Engineer: The target is a putative transcriptional regulator from Rhodobacterales, possibly one domain of it: MTQKTSDIFIGIGARLAITRNETGLSQTDMAKEIGVSLRAYHSYEKGERGLPIEALVLLEEKFSVDVNWILLGSKAARVEHDIDALEEFETSLDRFLVEQGIRIKSEKRGAIVGRWYRSLTDGKEVPIEDVHTWIELLKE

The starting minibinder is: MSEQEKFIEEMREVAEEVKEKNPKAAEAAKDLENLADDYESGEVDPEYAGIVGANNMKVLRKKLQ

Here is the predicted structure of the unmutated complex.
Amino acid sequence: MTQKTSDIFIGIGARLAITRNETGLSQTDMAKEIGVSLRAYHSYEKGERGLPIEALVLLEEKFSVDVNWILLGSKAARVEHDIDALEEFETSLDRFLVEQGIRIKSEKRGAIVGRWYRSLTDGKEVPIEDVHTWIELLKE
Amino acid sequence: MSEQEKFIEEMREVAEEVKEKNPKAAEAAKDLENLADDYESGEVDPEYAGIVGANNMKVLRKKLQ
Repeated sequence: MTQKTSDIFIGIGARLAITRNETGLSQTDMAKEIGVSLRAYHSYEKGERGLPIEALVLLEEKFSVDVNWILLGSKAARVEHDIDALEEFETSLDRFLVEQGIRIKSEKRGAIVGRWYRSLTDGKEVPIEDVHTWIELLKE
Repeated sequence: MSEQEKFIEEMREVAEEVKEKNPKAAEAAKDLENLADDYESGEVDPEYAGIVGANNMKVLRKKLQ
């Protein structure tokens, strides 16, 4: 195990343990819920090895847990911040379209918002001023 | 008493009280007890034990109220 990989698993394991604590389940009960042996579950929480993707899916399905937070910790997307940013972007986009007299179909407007959001999740918040190029390409 | 020893004792005290007063949470309290043992033996990273242990005690203490 590399130093980098070990640190990642330790972080995931700690956040998995916190997630389980919040459900109120024991390690034994959580292992049953996600279909792994208790011994395997212990190793996941201790960070001795990585939690399988299938176990993450079951965690999300059964407990609606924040899988991004389990995997990434403080780097995970913050839903409330993203909602605020989206509201600001939508307002700015609408204002710009009205001021410029531009009409675009709903599908194309949705595509602009989606493209903007993908840039935001990549750590590249694109200001409305830079979206003008996208609008020109799509207004047809 | 060291900060580590104080923390371990706190984890054990919370676990024991929960096992006594809330049988439904006894297996979860046993997990906290095991974490205390692993921390004492050096089997887990101190930062891990601190973060997970503090969270676990917080949750279990609510079950005493």

Analyst: All structures and binding effects here come from a prediction model, not from laboratory measurements.

Engineer: What do N55E and V59D do to the starting binder?

Analyst: Predicted affinity falls sharply. Binder Asn55 rests on target Ile18 and hydrogen-bonds to target Asn21 and Glu22, while binder Val59 lies against that same Asn21. The mutant cannot be placed reliably, but two new acids near the target's Glu22 may be repelled.

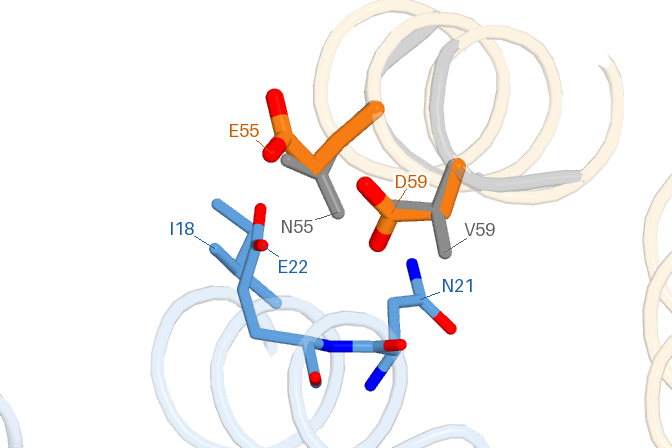
N55E and V59D overlaid on the earlier pose, with old side chains gray, new ones orange, and target Ile18, Asn21 and Glu22 blue. Each close-up shows one of several predicted models, with close polar atoms joined by dashes; the description keeps to bonds found in a majority of the models.

Engineer: Back on the starting design, what about A28I with N55P?

Analyst: Predicted affinity falls steeply, and the new contacts are uncertain. Binder Ala28 only grazes target Gly24 and Ser26. Proline is the likelier cause, since it removes the amide of binder Asn55 and tends to disrupt helices.

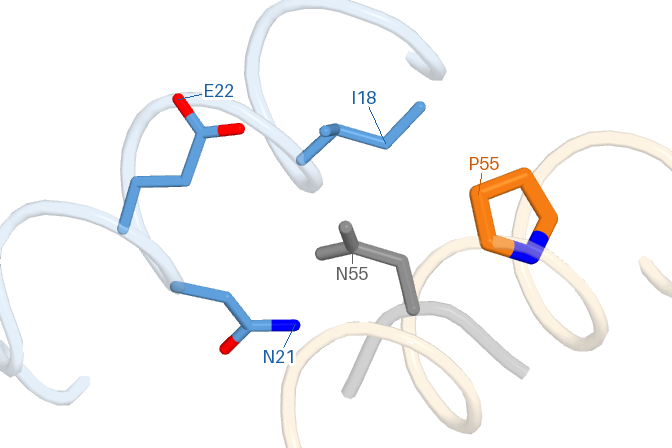
N55P beside target Ile18, Asn21 and Glu22.

Engineer: And N55P with N56T?

Analyst: Again predicted affinity falls a long way, with no dependable pose. Both original asparagines meet target Asn21 from the binder's third helix. Proline may distort that helix, so threonine's own effect is unknown.

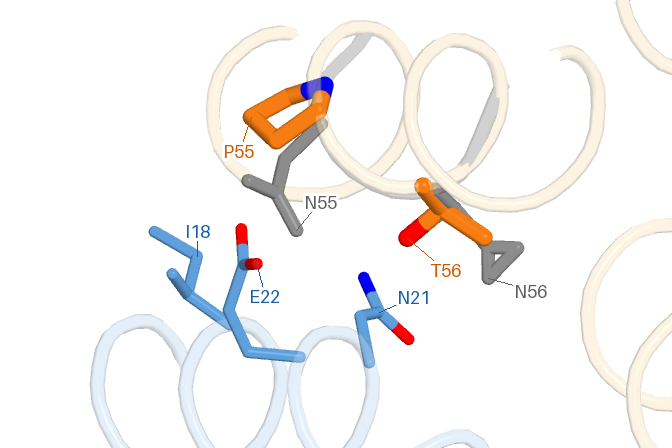
N55P and N56T overlaid on the earlier pose near target Ile18, Asn21 and Glu22.

Engineer: How do D31T, D38A and V59G fare?

Analyst: They bring a large fall in predicted affinity. On the binder's second helix, Asp31 forms a salt bridge with target Arg20, and Asp38 with target Lys46. The mutant's placement is unclear, but it lacks both charges and the valine that meets target Asn21, and any of these losses could matter.

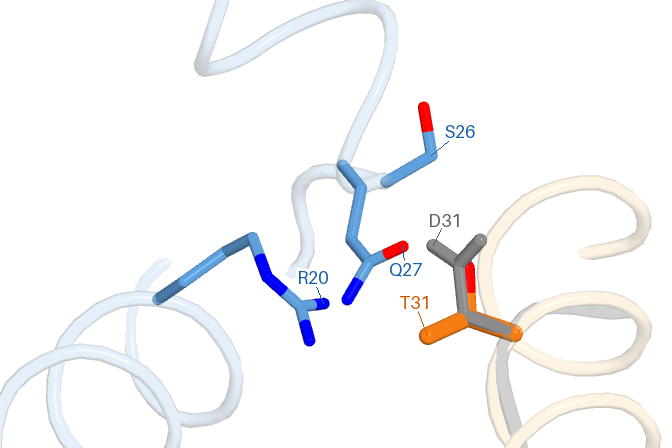
D31T overlaid on the earlier pose near target Arg20, Ser26 and Gln27.

Engineer: What about E27G with N56S?

Analyst: Predicted affinity rises greatly, making this the best design so far. Binder Glu27, in the second helix, hydrogen-bonds to target Ser26 but sits near the target's negative Asp29. Glycine removes that charge and only brushes the serine. Binder Ser56 touches target Asn21 more lightly than asparagine does. Less repulsion or less crowding could explain the gain, and neither replacement is isolated.

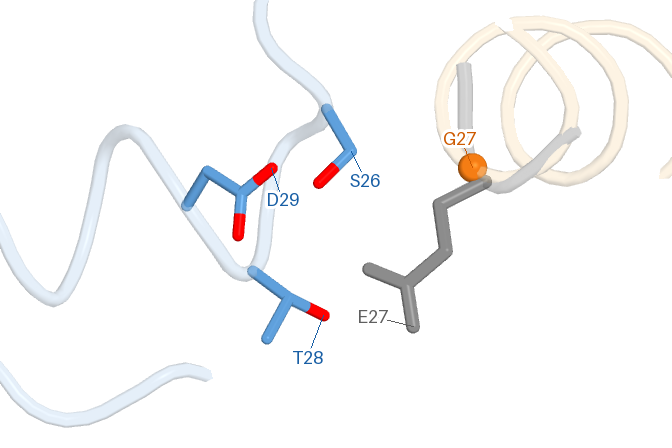
E27G beside target Ser26, Thr28 and Asp29.

Engineer: Keeping those two, what happens with D31S and N55D?

Analyst: Predicted affinity falls heavily, and no trustworthy pose emerges. Besides pairing with target Arg20, binder Asp31 lies against target Ser26 and Gln27 and hydrogen-bonds to the latter's backbone. Serine cannot supply the salt bridge, and binder Asp55 may repel target Glu22.

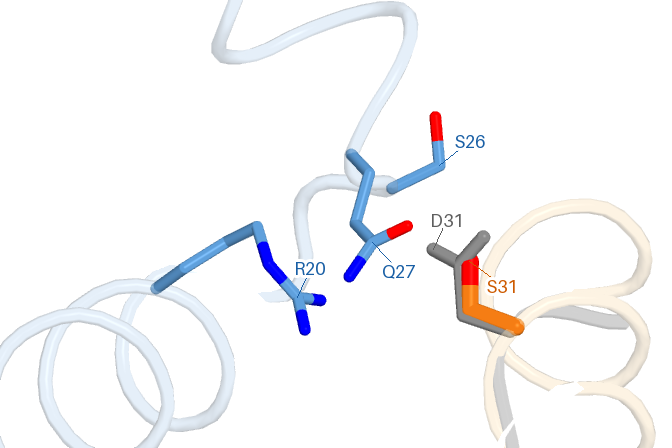
D31S overlaid on the earlier pose near target Arg20, Ser26 and Gln27.

Engineer: And the mutant with A25N and V59Q?

Analyst: Its predicted affinity rises, so it becomes the best design so far. In a binder loop, Asn25 skims target Gly24, where alanine has no steady contact. Binder Gln59 reaches target Glu22 as well as Asn21. The backbone of binder Val52 gains a hydrogen bond to target Asn21, while binder Asn55 loses its bond to target Glu22. The broader contact may outweigh that loss.

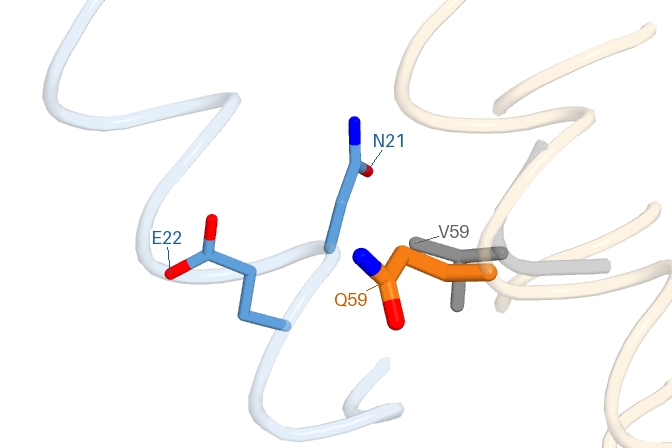
V59Q beside target Asn21 and Glu22.

Engineer: From that design, what do V52L and Q59T give?

Analyst: A steep fall in predicted affinity, with the placement unresolved. Binder Val52 fits against Ala14 and Ala17 on a target helix. Such small residues let helices approach closely, so leucine may be too long. Binder Thr59 also has less reach than glutamine.

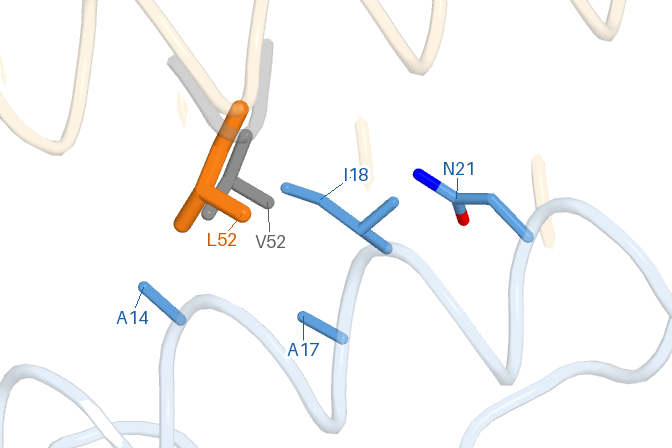
V52L beside target Ala14, Ala17, Ile18 and Asn21.

Engineer: How about N55I and S56K?

Analyst: Predicted affinity falls far below that of the best design so far. The new contacts are uncertain, but the side chain of binder Ile55 cannot hydrogen-bond to target Asn21. Lysine also adds length and positive charge near target Arg20, which may be unfavorable.

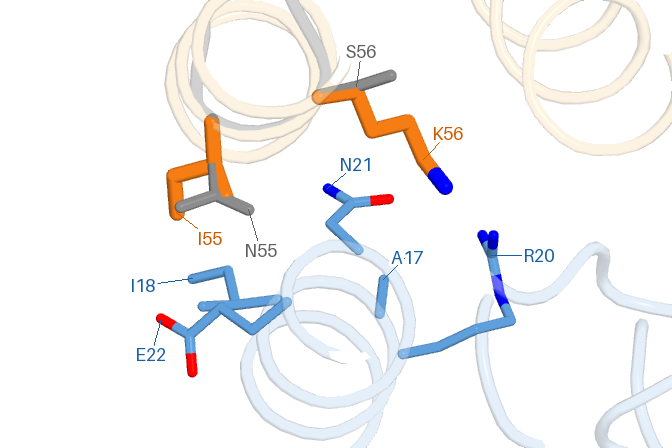
N55I and S56K overlaid on the earlier pose near target Ile18, Arg20, Asn21 and Glu22.

Engineer: What follows from E43R with N55E?

Analyst: Predicted affinity falls markedly. Binder loop position 43 has no steady contact before or after. Binder Glu55 still rests on target Ile18, but loses the hydrogen bond to target Asn21 and sits near target Glu22, which suggests repulsion. The target's Asn21 also trades its bond with the binder's Val52 backbone for one with binder Ser56.

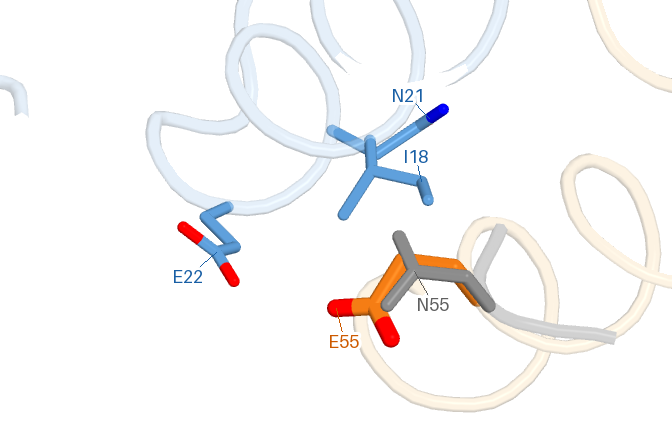
N55E beside target Ile18, Asn21 and Glu22.

Engineer: And E43R with I51W and V52T?

Analyst: The fall in predicted affinity is large, and the mutant has no reliable pose. Binder Ile51 lies against target Ile18, next to where binder Val52 meets target Ala14 and Ala17. Tryptophan may crowd this nonpolar patch, and threonine may bury a hydroxyl there.

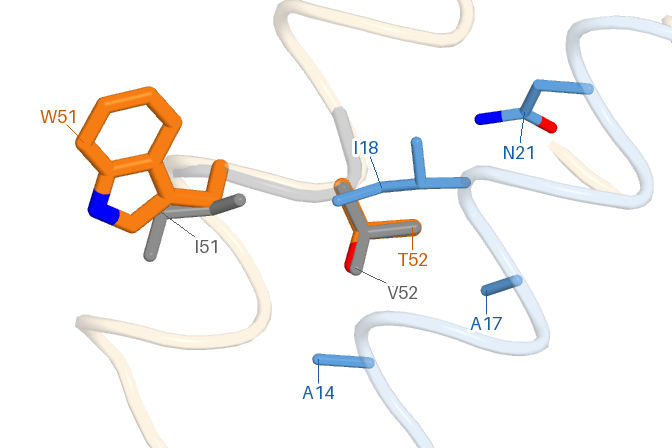
I51W and V52T overlaid on the earlier pose near target Ala14, Ala17 and Ile18.

Engineer: What do D31Y and D38W do?

Analyst: Predicted affinity falls sharply. Where the rings would sit is unclear, but neither can reproduce the aspartates' salt bridges to target Arg20 and Lys46, and their bulk may interfere too.

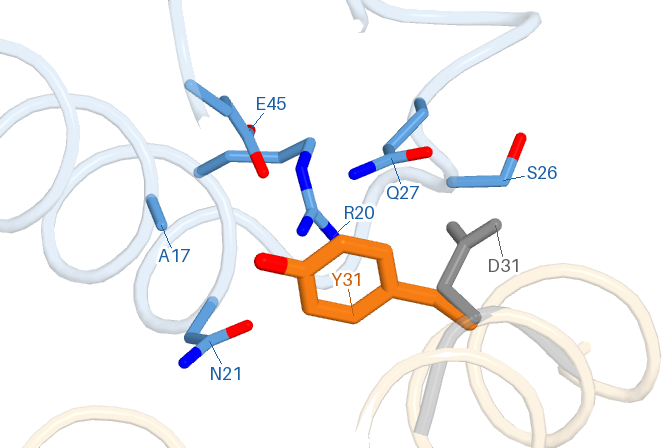
D31Y overlaid on the earlier pose near target Arg20, Ser26 and Gln27.

Engineer: Suppose the replacements are D31N and S56R?

Analyst: Then predicted affinity falls greatly, leaving the pose in doubt. Asparagine keeps roughly the shape of binder Asp31 without the charge that pairs with target Arg20. Arginine at binder position 56 puts a large cation where serine just touches target Asn21. Either could be responsible.

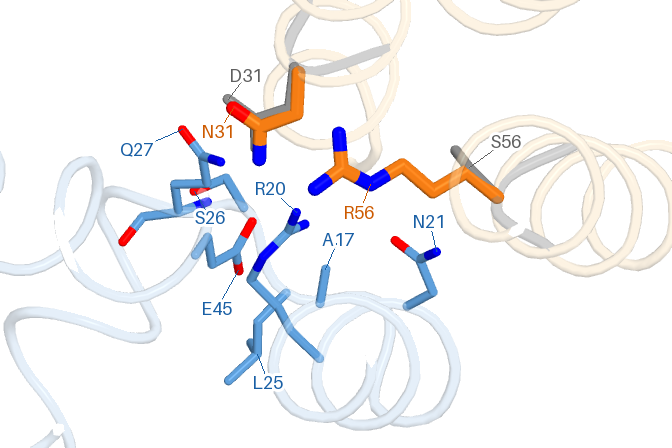
D31N and S56R overlaid on the earlier pose near target Arg20, Asn21, Ser26 and Gln27.

Engineer: How does V52S with N55Y compare?

Analyst: Predicted affinity falls by a wide margin, with no clear binding arrangement. Serine probably covers target Ala14 and Ala17 less well than valine, while tyrosine may be too large to copy asparagine's hydrogen bond to target Asn21.

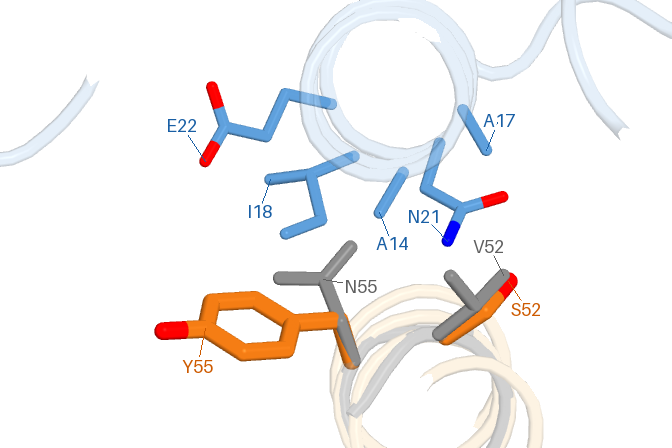
V52S and N55Y overlaid on the earlier pose near target Ala14, Ala17, Ile18 and Asn21.

Engineer: What about A28Q, D45L and Q59V?

Analyst: Predicted affinity rises, and this mutant is now the best design so far. Binder Gln28 settles against target loop residues Gly24 and Leu25, which alanine only grazes. Binder Leu45, in a loop, brushes target Ile10, whereas aspartate has no steady contact. Binder Val59 keeps target Asn21 but gives up Glu22. Elsewhere, binder Glu43 regains a salt bridge to target Lys46 and binder Asn55 its hydrogen bond to target Glu22, while the binder's Val52 backbone bond disappears. No single replacement can take the credit.

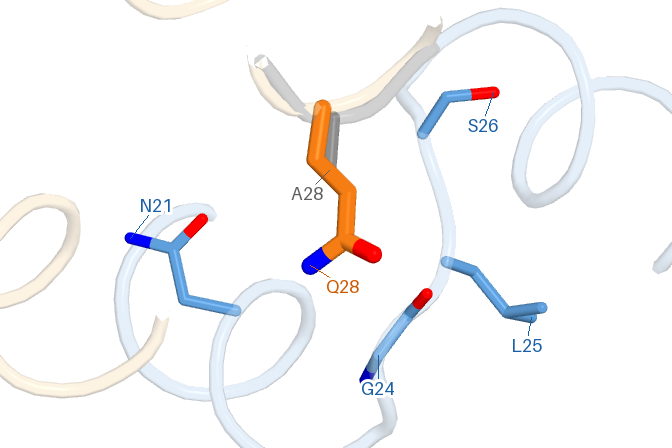
A28Q beside target Asn21, Gly24, Leu25 and Ser26.

Engineer: On that design, what do A54P, N55P and V59Y do?

Analyst: Predicted affinity falls steeply, and the mutant cannot be positioned with confidence. Binder Ala54 has no steady contact, but adjacent prolines probably break the helix that presents binder Asn55 and Val59 to target Asn21. Tyrosine's effect cannot be separated out.

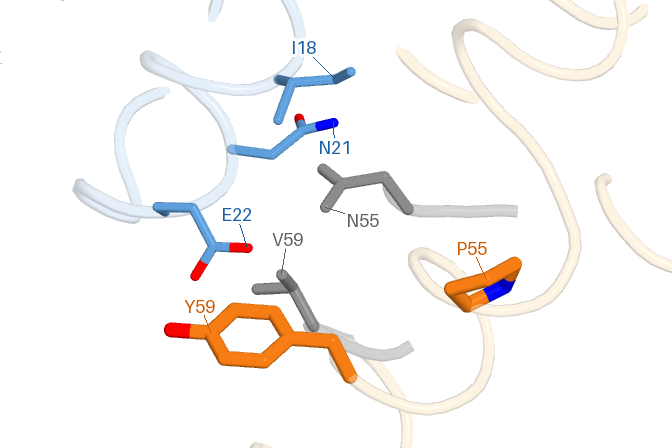
N55P and V59Y overlaid on the earlier pose near target Ile18, Asn21 and Glu22.

Engineer: Which design is best overall?

Analyst: The one carrying A25N, E27G, A28Q, D45L and N56S, with Val59 restored. Its modelled interface is confident, and its predicted affinity is far above the start's: MSEQEKFIEEMREVAEEVKEKNPKNAGQAKDLENLADDYESGEVLPEYAGIVGANSMKVLRKKLQ

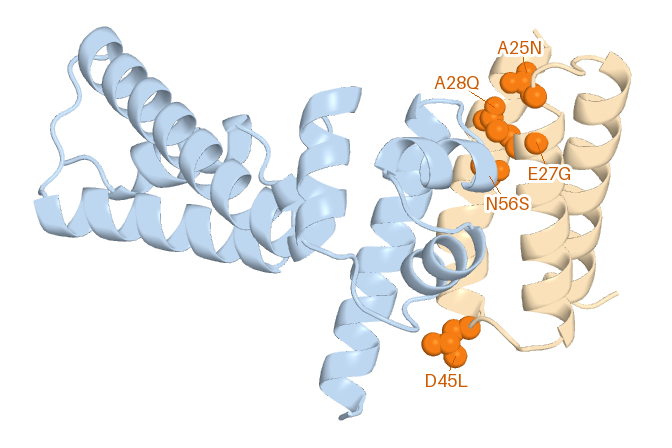
The final complex, with the target pale blue, the binder pale orange, and side chains that differ from the start as orange spheres.

Engineer: So what does this target want from a binder?

Analyst: The replacements come in groups, so each position's preference is an inference. The predictions favor acids at binder positions 31 and 38, facing target Arg20 and Lys46, with less consistent support from binder Glu43. They favor moderate nonpolar side chains, binder Ile51 and Val52, over target Ile18, Ala14 and Ala17, and a neutral amide, binder Asn55, for target Asn21 and Glu22. Binder Tyr48, never varied, lies on target Ala14 and hydrogen-bonds to the target's Glu45 backbone.

Around these, the favored binders have small residues at 27 and 56 and valine or glutamine at 59, and the best adds glutamine at 28. The predictions argue against acids near target Glu22 or Asp29 and, on the binder, against losing the aspartate salt bridges, bulkier or polar residues in the 51–52 pair, long cations at 56, and proline in the third helix.